Mutating a nanobody against a bacterial ATPase

The target is a bacterial ATPase, possibly just one domain of it: MEKIYIIGDIHTVSVFRLSGVEGVVSTADNALSKLEEIIVKRDAGIVLMTNDLAADLQARIREINLSMPSPVVIEIPAIDDTGGFRKSAMNYISEALGISL

The starting nanobody, numbered sequentially along its chain: QVQLQESGGGLVQAGGSLRLSCAASGRIDRKYNMGWFRQAPGTEREFVAAIIRLIDSTYYADSVKGRFTISIDKAKNTVYLQMNSLKPEDTAVYYCAAGRFFNSASSPDYWGQGTQVTVSS

Predicted structure:
Amino acid sequence: MEKIYIIGDIHTVSVFRLSGVEGVVSTADNALSKLEEIIVKRDAGIVLMTNDLAADLQARIREINLSMPSPVVIEIPAIDDTGGFRKSAMNYISEALGISL
Amino acid sequence: QVQLQESGGGLVQAGGSLRLSCAASGRIDRKYNMGWFRQAPGTEREFVAAIIRLIDSTYYADSVKGRFTISIDKAKNTVYLQMNSLKPEDTAVYYCAAGRFFNSASSPDYWGQGTQVTVSS
Repeated sequence: MEKIYIIGDIHTVSVFRLSGVEGVVSTADNALSKLEEIIVKRDAGIVLMTNDLAADLQARIREINLSMPSPVVIEIPAIDDTGGFRKSAMNYISEALGISL
Repeated sequence: QVQLQESGGGLVQAGGSLRLSCAASGRIDRKYNMGWFRQAPGTEREFVAAIIRLIDSTYYADSVKGRFTISIDKAKNTVYLQMNSLKPEDTAVYYCAAGRFFNSASSPDYWGQGTQVTVSS
């Protein structure tokens, strides 16, 4: 069983840590470094990453998603960008995978 | 390529149980998930359950929650569907599926041949 990580701002990470997701607080300047640290650990199945932090990393994210056996990187909105409506980590994962619930 | 082989279908009385198995042969990309769909005559194929292989998380259609359990034996590349408290409306052909995406329109990439489950009243 591999882990679910979240890379995001402190508010977003705080929300998701309560549901068994490994939190990684990052800024845009550090987002690539944090993602690569997770990759090197080889224990990630899913990496959730907020859109703002993923914005400049699209080529690397595509490479990870297409070429590596794990993880799957999924972009999600930061908490401040949800307009007060929140989805669980599992709901974001099911949507990204096209699972019709 | 990947081949999926279902077994365990049959006729059962309402309230009964069945366990479906789906053995996968060949090499499966670790990012592929596995699951079950079903199709009754005159209807579209509908999602039943899935397991995300990387994280072992499970998802269920509302109609089967609490009654069906999906599980996986990764060493055998075999996924199971334990079906309890069966109802006549569960009667369908059950299909094992594998792929990155599990929607009824375009994915999964691999399908089994289907196994009939008939639940009599």

All structures and changes in binding here come from computation, not measurement.

Carrying D109A, the predicted complex appears more stable than that of the starting nanobody. Neither the aspartate nor the alanine at this CDR3 position makes steady contact with the target, so the contacts don't explain the gain. This becomes the working design.

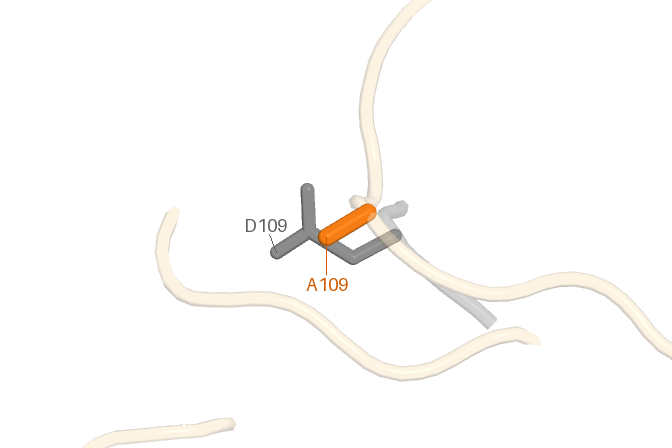
D109A, with no target residue near enough to draw; in the close-ups the old side chain is gray, the new one orange and the target blue. Here and below, any dashes link polar atoms that lie close in one sampled model; the text follows the consensus of the predictions, so the two can differ.

The combination of I55V, F101Y and N103D flags a possible large loss of predicted affinity. In CDR2, I55 lies against the target's I4, G45 and I46, and the shorter valine no longer reaches G45. In CDR3, Y101 rests on the target's L97 as the phenylalanine did, while D103 stays against the target's G98 and adds a backbone hydrogen bond to it. The binder's K31 also loses its packing against the target's P71. Thinner packing or the new charge could be responsible, and all three mutations are dropped.

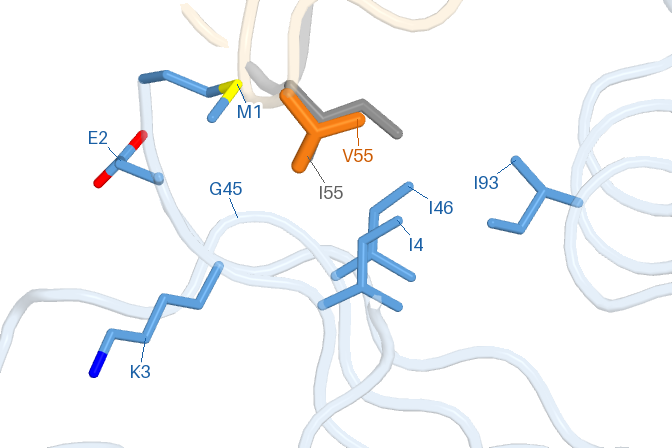
I55V with target residues including I4, G45 and I46.

The K31Y variant's modelled engagement with the target likely fades sharply. K31, in CDR1, hydrogen-bonds to the backbone of the target's I64, N65, M68 and P71 and lies along the stretch from P69 to V72. A lysine's ammonium group suits a cluster of backbone carbonyls at the end of a helix, and a tyrosine probably cannot serve them all. The variant has no reliable pose, and lysine stays.

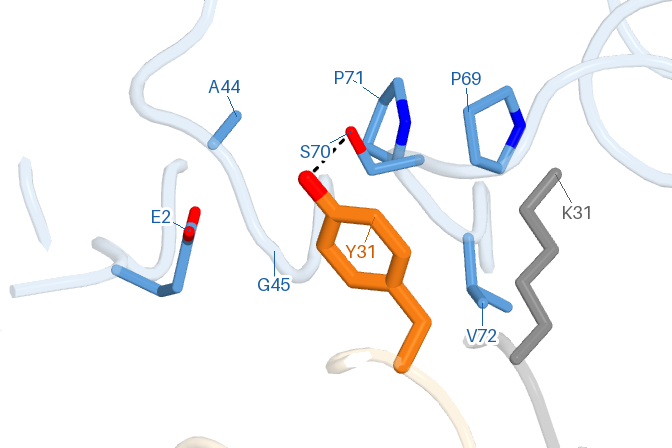
K31Y with target residues including P69, S70, P71 and V72.

With F101Y alone, the predicted complex appears more stable than the working design's. Both rings lie against the target's helical L97, and the hydroxyl finds no new partner there, so the reason is unclear. The result does suggest that the earlier triple suffered from I55V, N103D or the combination. Y101 joins the working design.

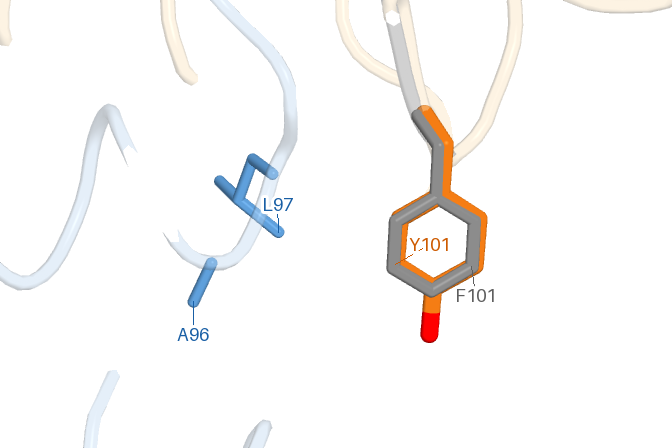
F101Y beside the target's A96 and L97.

For F102R, the prediction flags a possible steep drop in affinity. F102, in CDR3, makes a backbone hydrogen bond to the target's L97 and lays its ring on I99. The arginine instead bonds to the backbone of the target's E95 and A96 and touches G98. The rest of the binder readjusts: N33 picks up the target's L97 and L54 its V72, but L54 and R100 lose their hydrogen bonds to the target's E2 and N65, and K31 leaves its S70. The new contacts seem a poor exchange for the hydrophobic one and the original seating, so F102 is kept.

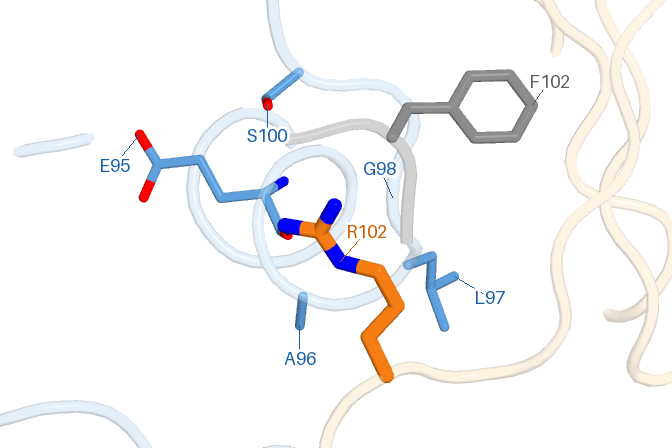
F102R with the target's E95 to G98 and S100, the old binder superposed on the new pose.

With L54V, Y59I and Y101V together, modelled engagement likely intensifies. In CDR2, L54 touched the target's G45 and S70 and made a backbone hydrogen bond to E2. Valine keeps only G45 of these, but reaches the target's strand residues I46 and V72. I59, also in CDR2, gives up the tyrosine's hydrogen bond to the backbone of the target's M90 while still covering M90, S94, I99 and L101. V101 remains on the target's L97. Branched aliphatic side chains plausibly suit these largely nonpolar surfaces, though no single mutation can take the credit. All three are carried forward.

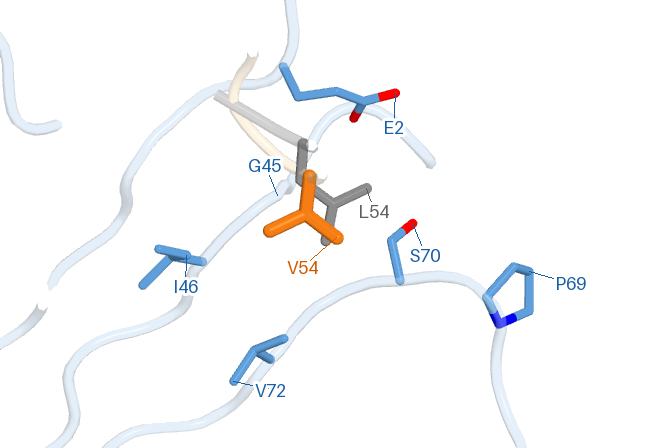
L54V with target residues including E2, G45, I46, S70 and V72.

Carrying I55Q, I59V and V101L, the predicted complex appears far less stable than the working design's. No dependable pose emerges, so I can only reason from the old contacts. Glutamine brings a polar amide to the target's I4 and I46, valine offers less surface to the patch around its M90, and leucine changes the shape presented to its L97. Any could contribute, and none is kept.

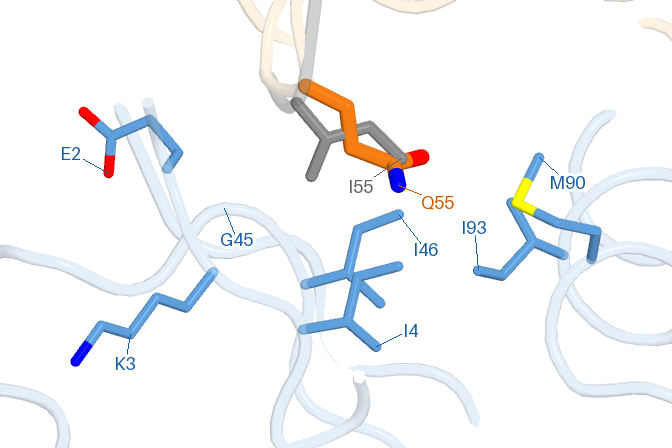
I55Q superposed on the earlier design's pose, near the target's I4, G45 and I46.

F102R, tried on the updated working design, flags a possible large loss of predicted affinity. This time the model cannot place the binder with confidence. Finding the same penalty in both backgrounds strengthens the inference that a charged side chain cannot replace the ring on the target's I99. Phenylalanine stays.

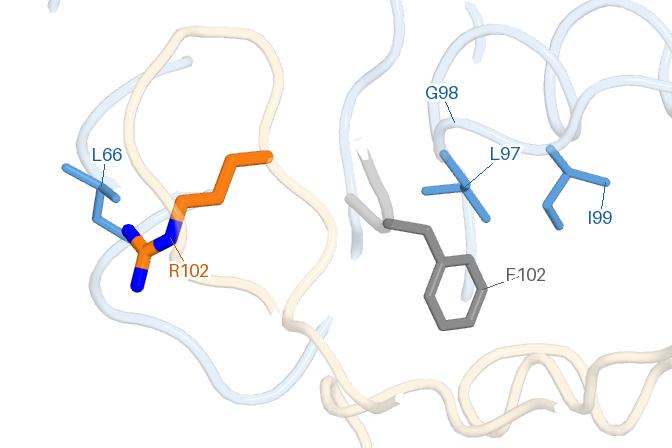
F102R superposed on the earlier design's pose, near the target's L66, L97, G98 and I99.

With R30N, I52F and V101I, modelled engagement likely falls away steeply. R30, in CDR1, forms a salt bridge with the target's E2 that a neutral asparagine cannot make. I52, in CDR2, shares the target's L97 with V101, and enlarging both may crowd it. Without a trustworthy pose these remain guesses, and the working design is unchanged.

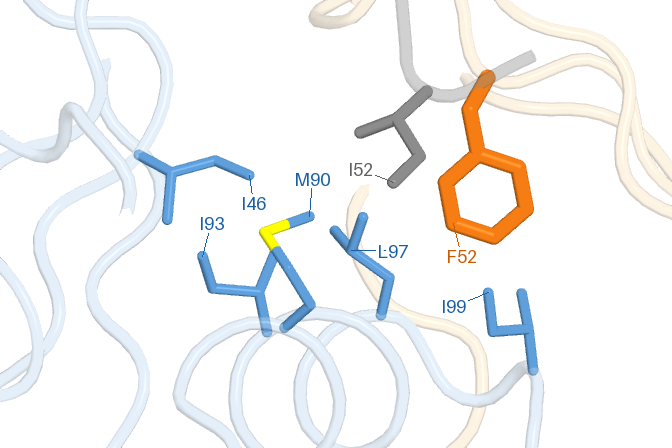
I52F with the target's I46, M90, I93, L97 and I99.

Carrying K31R, the predicted complex appears much less stable than the working design's. Arginine keeps the charge but loses all the lysine's hydrogen bonds to the target backbone, retaining only a contact with P69. The binder's V54 also comes off the target's V72. Taken with K31Y, this suggests that the site needs the compact tip of a lysine, and that a broad, flat guanidinium group will not do. K31 is retained.

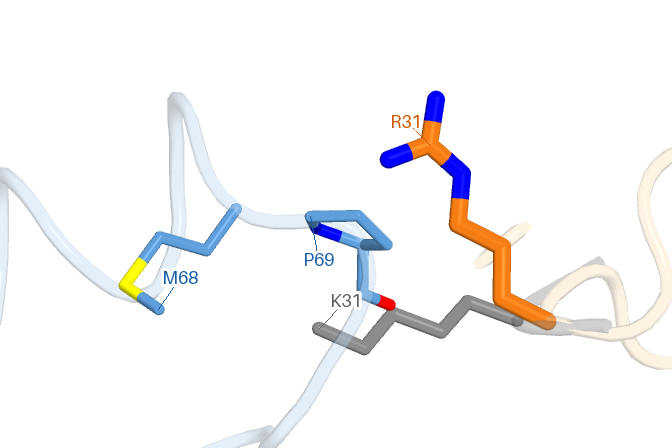
K31R beside the target's M68 and P69, the old binder superposed on the new pose.

For V101M, the prediction flags a possible major loss of affinity. Methionine touches the target's L97 just as valine does, and the binder's K31 and D56 even gain contacts with the target's M68 and M1, so the contacts don't account for it. Size alone is an unlikely cause, since aromatic rings were accommodated here, but methionine's flexibility may carry a cost. Valine stays.

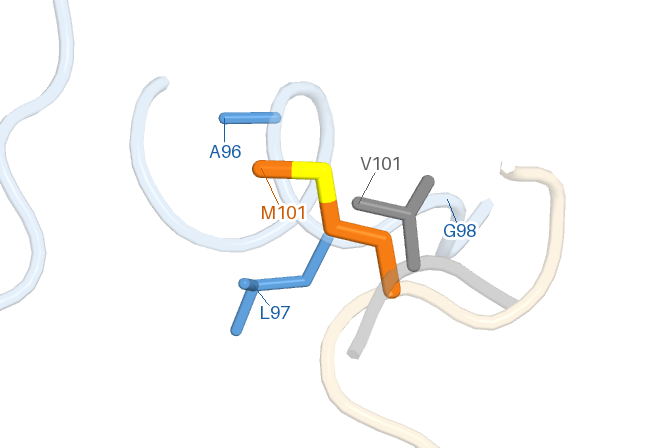
V101M with the target's A96, L97 and G98.

The V54I variant's modelled engagement likely strengthens. Isoleucine keeps the contacts with the target's G45 and I46 and trades V72 for S70. It retains valine's branch near the backbone and adds one carbon, which may fill the space between the target's strand and loop more snugly. I54 enters the working design.

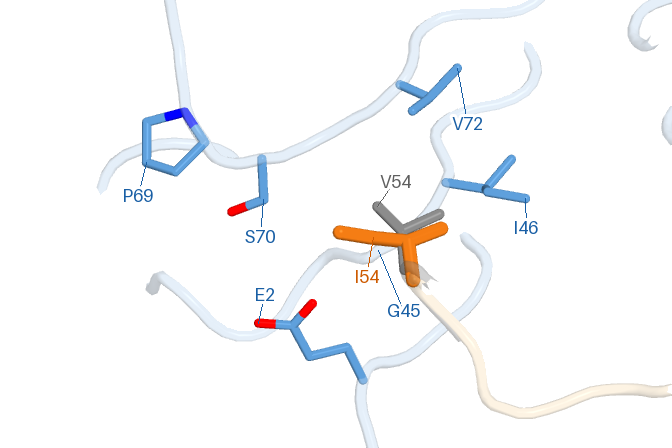
V54I with target residues including G45, I46, S70 and V72.

Carrying F102L, the predicted complex appears less stable than the working design's. Leucine preserves both the backbone hydrogen bond to the target's L97 and the contact with I99, which the binder's A50 now touches too. The penalty is milder than with arginine, suggesting that hydrophobicity does part of the job and the broad ring does the rest. F102 remains.

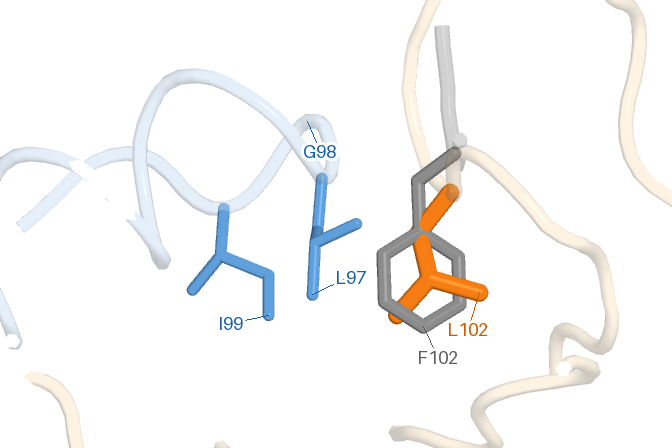
F102L with the target's L97, G98 and I99.

Together, I52H, R100Y and N103P flag a possible large drop in predicted affinity. Histidine puts a polar ring where I52 met the target's L97. In CDR3, tyrosine replaces the arginine that hydrogen-bonds to the backbone of the target's N65, and proline constrains the chain beside its G98. No credible pose is found, the effects cannot be separated, and the set is dropped.

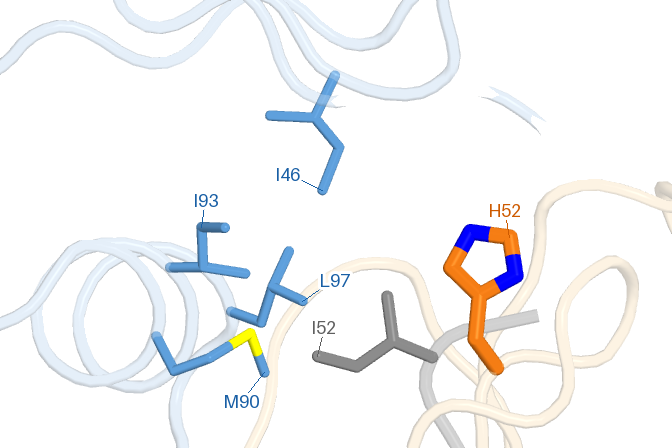
I52H superposed on the earlier design's pose, near the target's I46, M90, I93 and L97.

With R30K, I55P and F102L, modelled engagement likely fades badly, and the binder's position becomes uncertain. Lysine could in principle still pair with the target's E2, whereas proline may distort CDR2 and lose the isoleucine's fit against the target's I4, G45 and I46. F102L alone cost less, so one or both of its companions probably add to the damage. None is adopted.

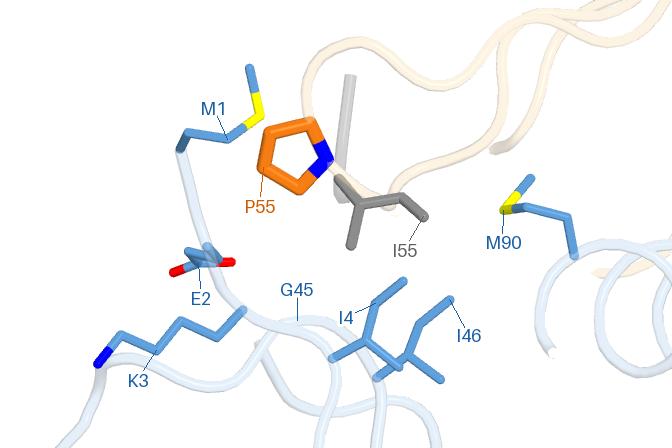
I55P superposed on the earlier design's pose, near target residues including I4, G45 and I46.

Carrying R100L, the predicted complex appears far less stable than the working design's. Leucine touches the target's N65, as the binder's K31 now does, but the arginine's hydrogen bond to that backbone is gone. The binder's I55 also slips off the target's G45. This end of the target helix seems to need a hydrogen-bond donor, so R100 stays.

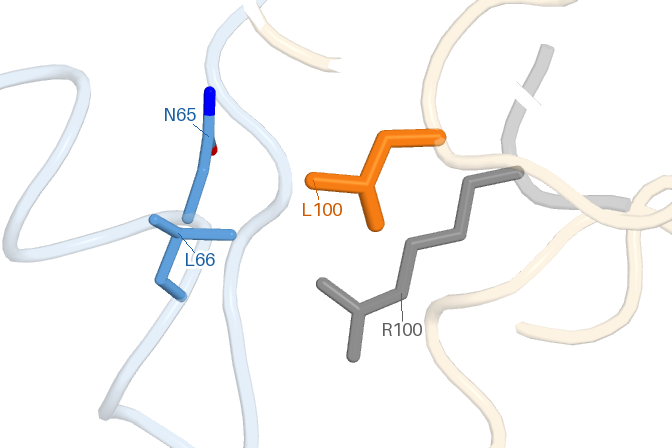
R100L beside the target's N65 and L66.

For I59E, the prediction flags a possible heavy loss of affinity. Isoleucine covers the target's M90, S94, I99 and L101, while glutamate only grazes the first three and misses the last. The binder's A50 and I52 gain contact with the target's I99, and I55 with its M90, but N103 leaves its G98. A carboxylate is probably costly against a patch that took both tyrosine and isoleucine. I59 is kept.

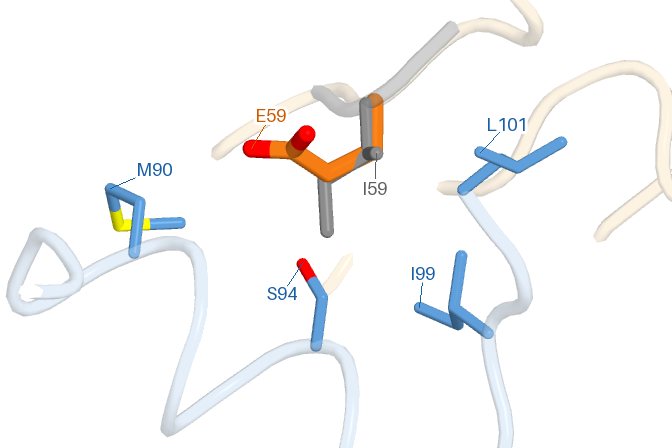
I59E with the target's M90, S94, I99 and L101.

The I54F variant's modelled engagement likely weakens greatly, with no convincing pose. Leucine, valine and isoleucine all found room beside the target's G45, so I suspect that the rigid ring is too bulky for this space. Isoleucine stays.

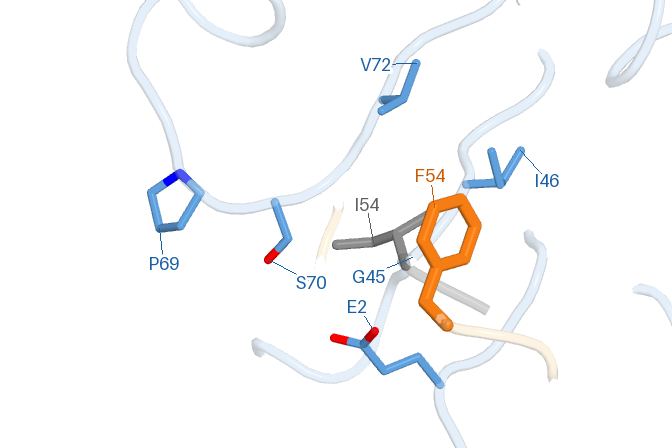
I54F with target residues including G45, I46, S70 and V72.

The best design overall is the one reached with V54I. It differs from the start by L54I, Y59I, F101V and D109A, has a confidently modelled interface, and is predicted to bind far better.

Its sequence: QVQLQESGGGLVQAGGSLRLSCAASGRIDRKYNMGWFRQAPGTEREFVAAIIRIIDSTIYADSVKGRFTISIDKAKNTVYLQMNSLKPEDTAVYYCAAGRVFNSASSPAYWGQGTQVTVSS

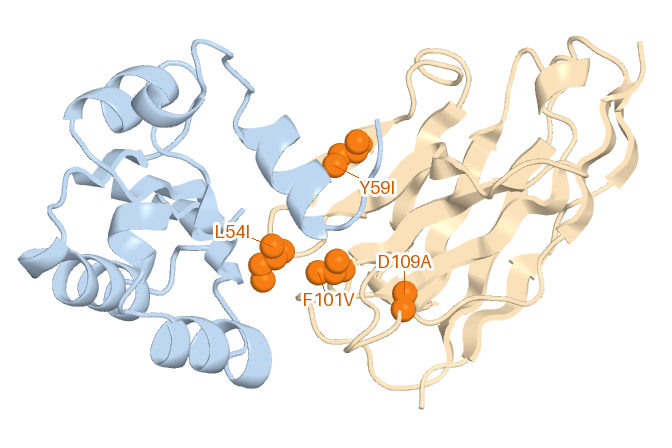
The whole final complex, with the target pale blue, the binder pale orange and the side chains that differ from the start as orange spheres.

Against this target, the predictions favor a few precise polar anchors beside well-fitted hydrophobic side chains. The clearest anchors are the binder's K31, bonded to the target backbone at I64, N65, M68 and P71, and R100, bonded to the backbone of the target's N65. R30 pairs with the target's E2, though it was never changed alone.

In CDR2, the predictions favor isoleucine at binder positions 54 and 55, around the target's G45 and I46, at 52 against its L97, and at 59 over its M90, S94, I99 and L101. The evidence for 52 and 55 comes only from combined mutations. In CDR3, they favor phenylalanine at 102, which covers the target's I99 along with the untested framework F47. Binder position 101 accommodates tyrosine or valine against the target's L97, and alanine is preferred to aspartate at 109, outside the contact surface.

They argue against arginine or glutamate on the hydrophobic patch around the target's I99, an aromatic ring at binder position 54, methionine at 101, and leucine at 100 or 102. They also argue against replacing the binder's K31, even with a residue of the same charge.